# Substitutions in a nanobody against a DUF427 protein

The target is a DUF427 domain-containing protein from Alcanivoracaceae.

Target sequence: MKAIWQGHVLAASNHVIFMGGQHFFPPESVRRNFLVPSERRTRDDWRGEICYFHLQSEDRQITDAAWYYPAPVDDVAAISGYIAFGEGVVIGH

Starting nanobody, numbered sequentially along the chain: QVQLQESGGGLVQAGGSLRLSCAASGSLASADSMGWYRQAPGKQREFVAISILGTNNYAGSVKGRFTISRDNAKNTVYLQMNSLEPEDTAVYYCNVLKSPQHYWGQGTQVTVSA

Modelled complex:
């Protein structure tokens, strides 16, 4: 399974977790050169605190378009540290 | 397989510092993420610090006071805790992700007295 942004492969893995309508990629499967740390922090009632990255290429940026849960609650602990992607990212095989 | 052992906890007065260590039985060079978490009595375990994708992130309550680091040669993760407050009192746990497995230590107690 791949996450593709404007022709760039952001992530590719056979160990993607589908949860809550989102695809969560193992962090080792994610191309770091497309991610810039964001200072934004939010909270999800179900999964807890959310940490963000911006998506950045040579000529484009999408603010807060990747995220992860550092400490999801018990029944969703499997996605801890896994990366989800937002609008503009296509998930496919 | 990774086994983790925390150390460096103890009793400290408010404003003081502690350095927690987390020794790993396996190589940390291939770890996907490493983090510190804490649990106070009667509360859920909460995020403190994480090292992931070449970046470090902190819970808002500890940002600027705590620093996560690692020494791959010693297979050890550290948490430097400065300007400690009574609200930092908790059992501190180390976590390592080697996908799909999360490995946890047994915890070390930190107590901050007023």
């Amino acid at each position: 399974m791949k996450a593709i942004w404007q022709g760039h492969v952001l992530a590719a893995s056979n160990h993607v977790i589908f949860m809550g309508g989102q695809h969560f990629f193992p962090p080792e499967s994610v191309r770091r050169n497309f991610l810039v740390p964001s200072e934004r922090r939010t909270r999800d009632d179900w999964r807890g605190e959310i940490c963000y990255f911006h998506l950045q290429s040579e000529d484009r940026q999408i603010t807060d378009a990747a995220w992860y849960y550092p400490a999801p609650v018990d029944d969703v602990a499997a996605i801890s540290g896994y990366i989800a992607f937002g609008e503009g990212v296509v998930i496919g095989h | 397989q990774v086994q983790l052992q925390e150390s460096g906890g103890g009793l400290v007065q408010a404003g003081g510092s502690l350095r927690l260590s987390c020794a790993a039985s396996g190589s940390l060079a291939s770890a996907d993420s490493m983090g510190w978490y804490r649990q106070a009595p009667g509360k859920q375990r909460e995020f403190v610090a994480i090292s992931i994708l070449g970046t470090n992130n902190y819970a808002g309550s500890v940002k600027g006071r705590f620093t996560i680091s690692r020494d791959n040669a010693k297979n050890t993760v550290y948490l430097q805790m400065n300007s400690l407050e009574p609200e930092d009192t908790a059992v501190y746990y180390c976590n390592v992700l080697k996908s799909p497995q999360h490995y946890w230590g047994q915890g070390t107690q930190v107590t901050v007295s007023a």

Nothing here is measured in a lab: the structures and the verdict on each variant both come from computer prediction.

## 1. What does D32R/L97M do?

Prediction: It underperforms badly in silico, so the starting design remains the incumbent, the best so far.

The binder's Asp32, in CDR1, rests against target Pro27 and Glu28, while Leu97, in CDR3, meets target Pro27 and Tyr82. Replacing a negative charge beside Glu28 with a positive one sounds attractive, but the variant has no reliable pose, and neither substitution can be singled out.

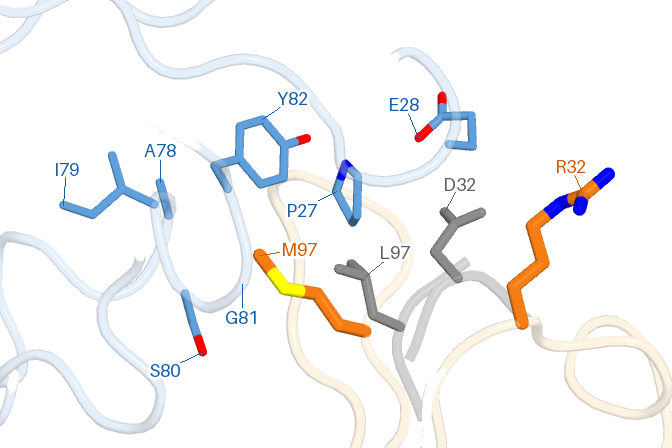
D32R/L97M overlaid on the earlier pose near target Pro27, Glu28 and Tyr82, with old side chains gray, new ones orange and target residues blue. In every panel, a dashed line is a polar contact in that particular model; a bond that most other predictions lack is treated as absent in the text.

## 2. How does A31V/P100F fare?

Prediction: Computed affinity rises, and this variant becomes the incumbent.

In CDR3, Pro100 only grazes target Tyr82, whereas Phe100 lies against target His15, Pro26 and Glu28. A broad aromatic ring suits the flat faces of histidine and proline. Binder position 31, in CDR1, makes no lasting contact before or after, so phenylalanine is the likelier contributor, though it is not tested alone.

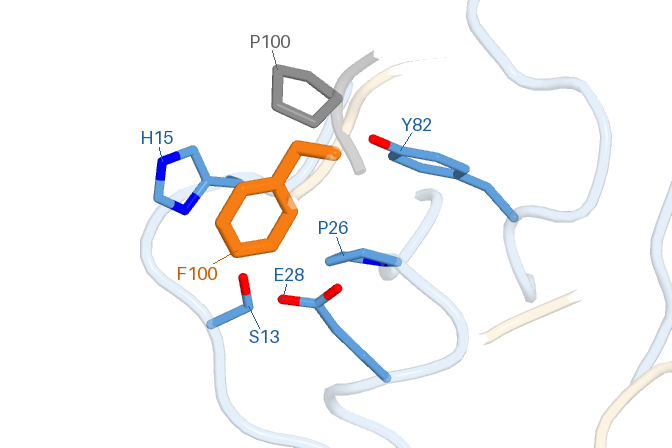
P100F with target His15, Pro26, Glu28 and Tyr82.

## 3. What comes of D32Y/T55L?

Prediction: The pair is expected to help, and both substitutions are carried forward.

Tyr32 removes the binder's negative charge beside target Glu28 and leans on both Glu28 and Pro27. In CDR2, Leu55 keeps threonine's contacts with target Pro37 and Phe53, offering these nonpolar strand residues a greasier partner. Either change could explain the gain.

Nearby, the binder's Leu53 gains a backbone hydrogen bond to target Arg32 and leaves target Pro27 and Phe53. Binder Ile52 also leaves Pro27.

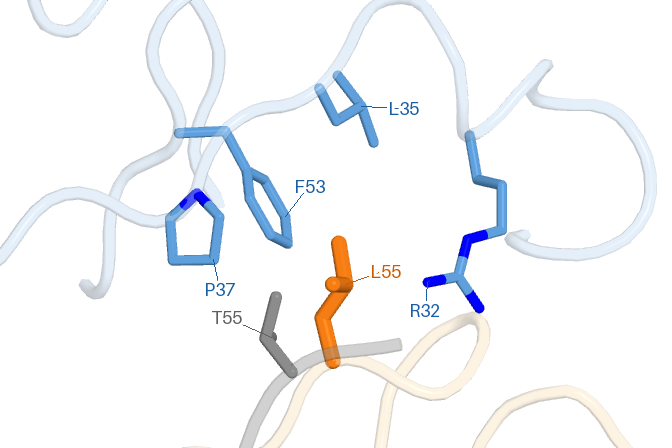
T55L with target Arg32, Leu35, Pro37 and Phe53.

## 4. What happens with Y32R/S33Y?

Prediction: Modelled affinity falls steeply, and the incumbent stays.

The binder gives up Tyr32's contacts with target Pro27 and Glu28, and puts a large ring where Ser33 just brushes target Pro27 and Gly81. No dependable pose emerges. Crowding is possible, but both variants with arginine at binder position 32 fare poorly, so that residue is also suspect.

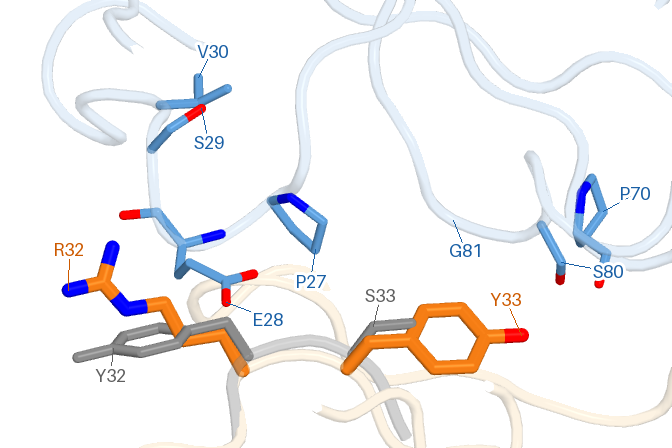
Y32R/S33Y overlaid on the earlier pose near target Pro27, Glu28 and Gly81.

## 5. How does L53F/F100R compare?

Prediction: In silico, it falls far short of the incumbent.

In CDR2, phenylalanine keeps Leu53's contacts with target Val30 and Arg32, including the backbone hydrogen bond, and adds target Pro27, Leu35 and Ile83. The binder's Arg100 still meets target His15 and Pro26 but loses Glu28, despite their opposite charges. Losing the ring at 100 may be costly, or the new ring at 53 may fit awkwardly.

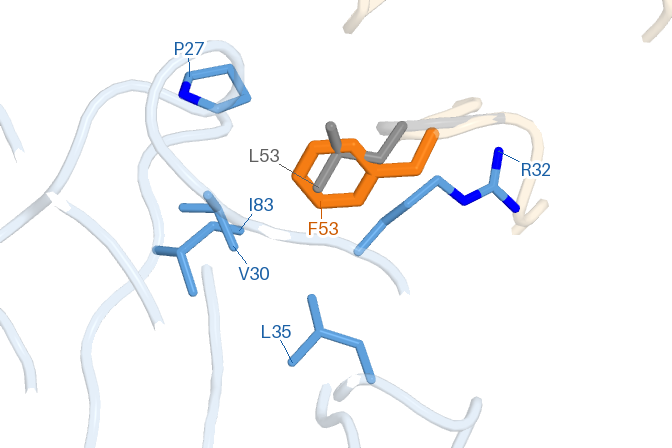
L53F with target Pro27, Val30, Arg32, Leu35 and Ile83.

## 6. What is the effect of L53V/Y58F?

Prediction: These substitutions are expected to hurt severely and are dropped.

Valine is shorter than the binder's Leu53 and may not reach target Val30 and Arg32. Tyr58, also in CDR2, makes a backbone hydrogen bond to target Arg41, which phenylalanine could in principle keep. With no trustworthy pose, the cause stays open.

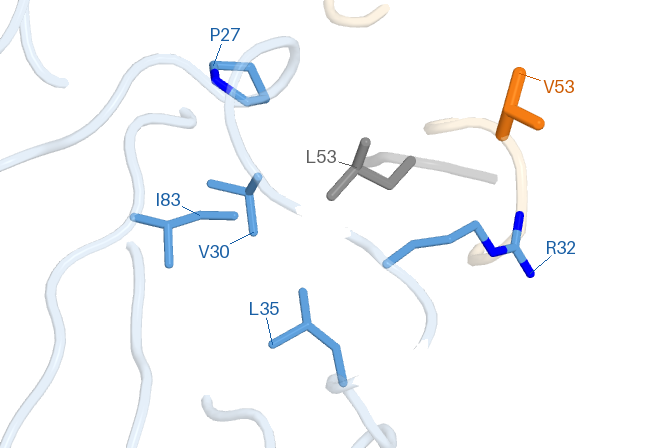
L53V overlaid on the earlier pose near target Val30 and Arg32.

## 7. Where does S33L/N56D lead?

Prediction: It outperforms the incumbent in silico and takes its place.

Where the binder's Ser33 makes only a glancing contact, Leu33 settles against target Pro27 and Gly81. Glycine has no side chain, so leucine plausibly fills nonpolar space beside it. Binder Tyr32 loses Pro27 along the way. Position 56, in CDR2, has no persistent contact as asparagine or aspartate, which points to Leu33 without isolating it.

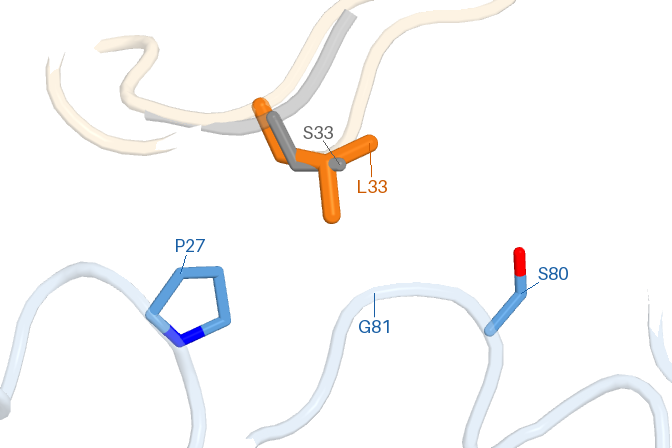
S33L with target Pro27, Ser80 and Gly81.

## 8. What does Y58R/F100L change?

Prediction: Computed affinity drops, so the incumbent holds.

The binder's Leu100 retains target His15 and Pro26 but loses Glu28. Its Arg58 only skims target Arg41, giving up the backbone hydrogen bond and bringing like charges together. Either could weaken the interface. Binder Ile52 also shifts from target Gly81 to Pro27 and Ile83.

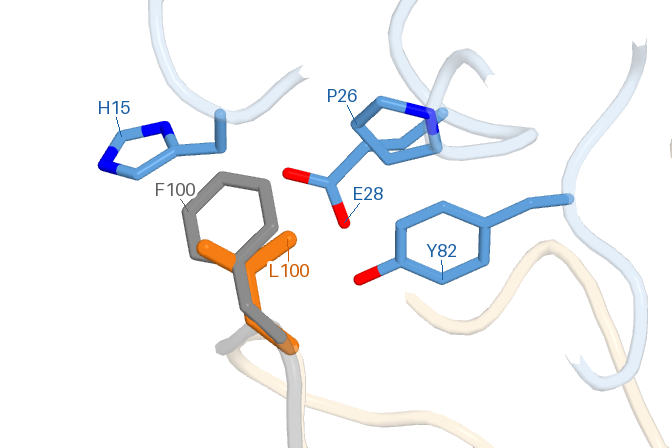
F100L with target His15, Pro26, Glu28 and Tyr82.

## 9. How does L97V/F100L perform?

Prediction: It underperforms by a wide margin in silico and is set aside.

Both CDR3 side chains shrink and change partners. Position 97 trades target Pro27 and Tyr82 for Ser80, and position 100 trades target His15, Pro26 and Glu28 for Tyr82.

CDR1 moves too. Binder Tyr32 leaves target Glu28 for Pro27 and a hydrogen bond to the Ser80 backbone, while Leu33 leaves target Pro27 and Gly81 for Pro70. The larger CDR3 side chains may help hold the whole binder in register.

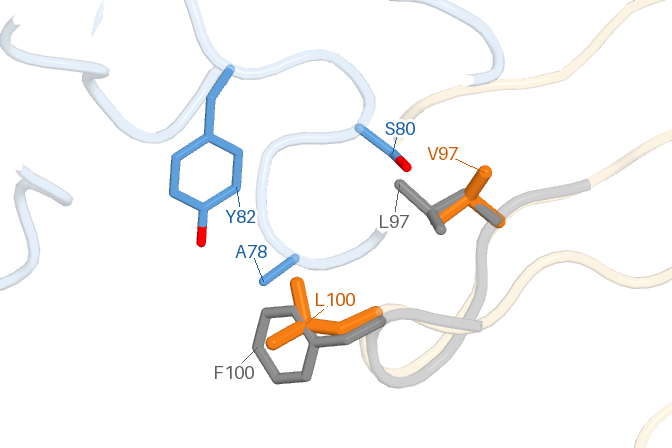
L97V/F100L, with the old binder overlaid on the new pose, near target Ala78, Ser80 and Tyr82.

## 10. What follows from I52E/G54T?

Prediction: A large loss of affinity is expected, and neither substitution is kept.

In CDR2, Ile52 sits against target Tyr68 and Gly81, and Gly54 lightly touches target Arg32. Glutamate would bring charge into a nonpolar contact, and threonine could restrict a loop that needs glycine's flexibility. Both ideas are conjecture, since the variant finds no convincing pose.

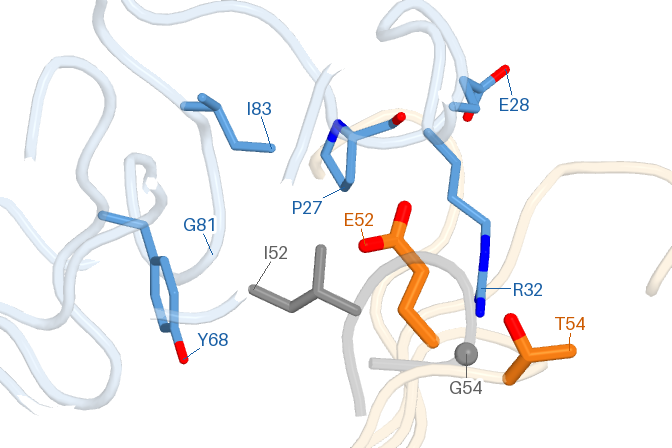
I52E/G54T overlaid on the earlier pose near target Arg32, Tyr68 and Gly81.

## 11. What does L33M/F100W do?

Prediction: Modelled affinity is about unchanged, and the incumbent keeps its place.

The binder's Trp100 covers target His15, Pro26 and Glu28 just as phenylalanine does, suggesting that either ring suits this patch. Met33 touches target Pro27, Ser80 and Gly81 only lightly, with less packing than leucine, while binder Tyr32 regains Pro27. Small gains and losses may cancel.

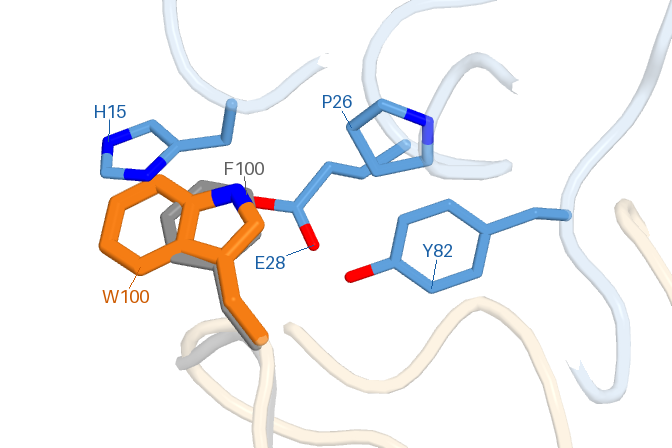
F100W with target His15, Pro26, Glu28 and Tyr82.

## 12. How does L33T/F100T fare?

Prediction: The pair is expected to hurt greatly and is not adopted.

The binder's Thr33 loses target Gly81 and scarcely reaches Pro27. Thr100 keeps target His15 but loses Pro26 and Glu28. Short, polar threonine seems to cover too little surface, though the two positions' shares of the loss cannot be separated.

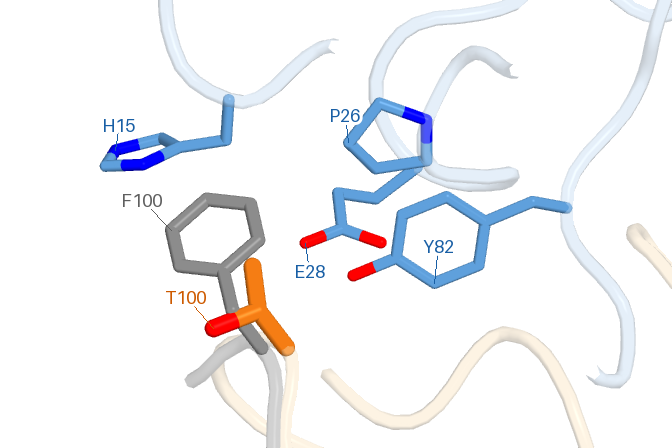
F100T with target His15, Pro26, Glu28 and Tyr82.

## 13. What happens with L33A/L55G?

Prediction: Computed affinity falls sharply, leaving the incumbent in place.

The binder's Leu33 covers target Pro27 and Gly81, and its Leu55 now covers target Arg32, Pro37 and Phe53. Alanine and glycine strip away most or all of those side chains. No reliable pose remains, which is consistent with losing nonpolar packing in two loops at once.

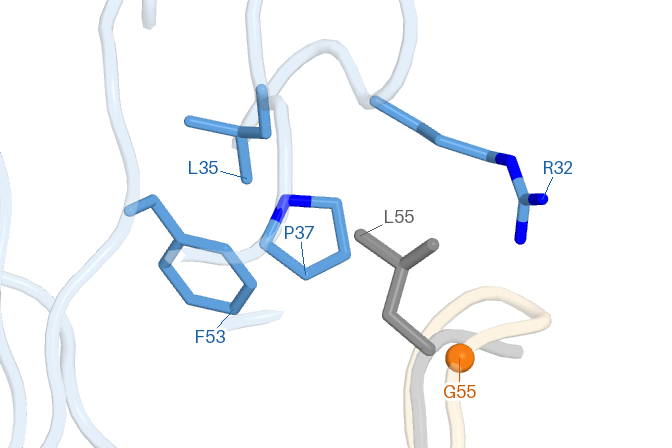
L55G overlaid on the earlier pose near target Arg32, Pro37 and Phe53.

## 14. What comes of N57Q/Y58H?

Prediction: The variant underperforms in silico and is passed over.

In CDR2, Asn57 hydrogen-bonds to target Arg41 and Tyr68. The longer glutamine keeps its bond to Tyr68 and rests against it, but swaps Arg41 for the backbone of target Tyr52. Binder His58 loses the backbone bond to Arg41 as well, and Ile52 moves from target Gly81 to Pro27 and Ile83. Releasing Arg41 is a plausible cause, echoing variant 8.

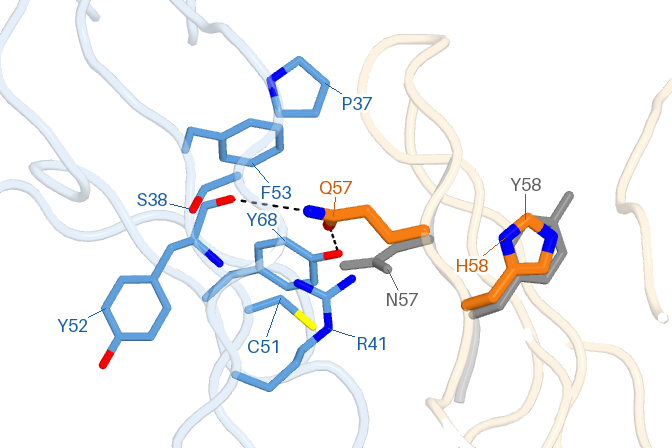
N57Q/Y58H with target Arg41, Tyr52 and Tyr68.

## 15. How does L53F/H102Q compare?

Prediction: Expected affinity is far below the incumbent's, so both substitutions are dropped.

Phenylalanine at binder position 53 keeps leucine's contacts and adds target Pro27, Leu35, Phe53 and Ile83. Its neighbours give ground: Ile52 loses target Gly81, and Leu55 loses target Arg32. In CDR3, Gln102 preserves histidine's hydrogen bond to the target Ser80 backbone but not its packing.

Both L53F variants do poorly despite the ring's extra contacts, which casts doubt on it, although each has a second substitution.

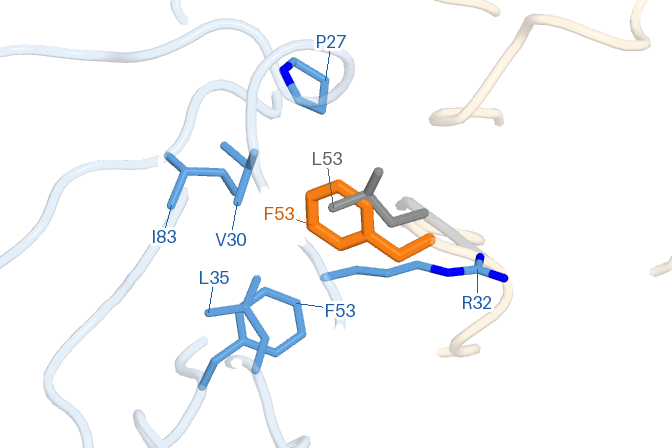
L53F with target Pro27, Val30, Arg32, Leu35, Phe53 and Ile83.

## 16. What is the effect of I50K/L97I?

Prediction: It underperforms heavily in silico, and the incumbent stands.

Ile50, in CDR2, lies against target Tyr68 and Pro70, where lysine's charge may be hard to accommodate. Isoleucine at binder position 97 branches closer to the backbone than leucine and may fit target Pro27 and Tyr82 less well. There is no dependable pose to check either idea.

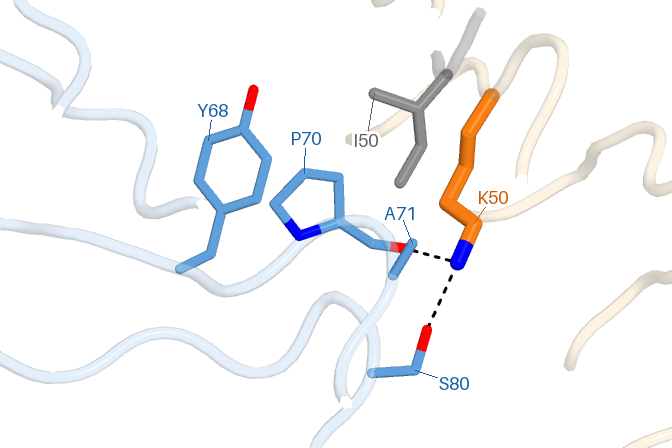
I50K with target Tyr68, Pro70, Ala71 and Ser80.

## 17. Where does L53R/L55I lead?

Prediction: Modelled affinity drops a long way, and the variant is discarded.

Arginine replaces the binder's Leu53 beside target Val30 and Arg32, risking repulsion from the latter. Isoleucine reshapes the side chain that meets target Arg32, Pro37 and Phe53. Repulsion is a tempting explanation, but the variant yields no credible pose to support it.

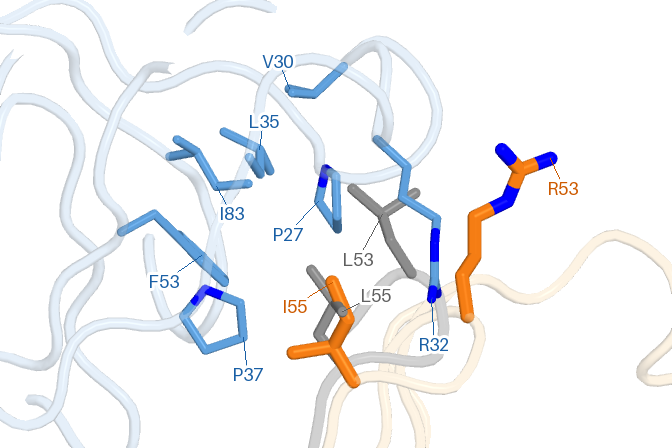
L53R/L55I overlaid on the earlier pose near target Val30, Arg32, Pro37 and Phe53.

## The best design and what this target wants

The best design is variant 7, carrying A31V/D32Y/S33L/T55L/N56D/P100F. It far outperforms the start in silico, and its interface is predicted with confidence.

Final sequence: QVQLQESGGGLVQAGGSLRLSCAASGSLASVYLMGWYRQAPGKQREFVAISILGLDNYAGSVKGRFTISRDNAKNTVYLQMNSLEPEDTAVYYCNVLKSFQHYWGQGTQVTVSA

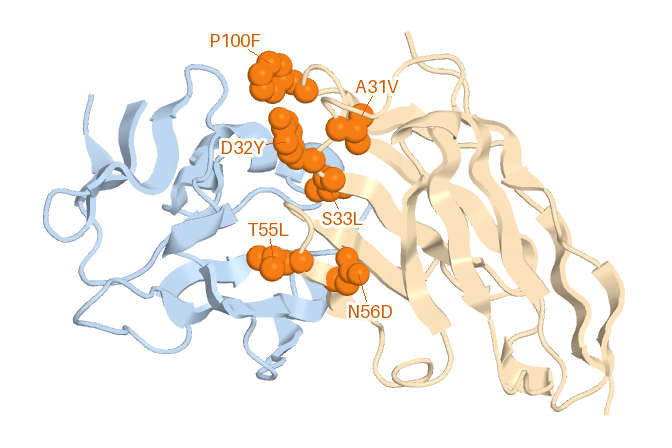
The final complex, with the target pale blue, the binder pale orange and side chains that differ from the start as orange spheres.

The predictions favor nonpolar coverage around the target's Pro27 and Glu28. That means an aromatic ring at binder position 100 for target His15, Pro26 and Glu28, leucine at 33 for Pro27 and Gly81, and leucine at 97 for Pro27 and Tyr82. Tryptophan at 100 with methionine at 33 does about as well. Beside target Glu28, they favor tyrosine at binder position 32 over either charged residue tried.

In CDR2, they favor isoleucines at 50 and 52 against target Tyr68, leucine at 53 against target Val30 and Arg32, and leucine at 55 against target Arg32, Pro37 and Phe53. Polar links worth keeping run from binder Asn57 to target Arg41 and Tyr68, from Tyr58 to target Arg41, and from His102 to the target Ser80 backbone. The framework's Tyr37 and Phe47, never varied, both meet target Pro70.

The predictions disfavor putting charge into the nonpolar contacts, shrinking the side chains at binder positions 33, 55, 97 and 100, replacing Leu53, and giving up the bonds to target Arg41. Because every variant pairs two substitutions, advice on any single position remains an inference.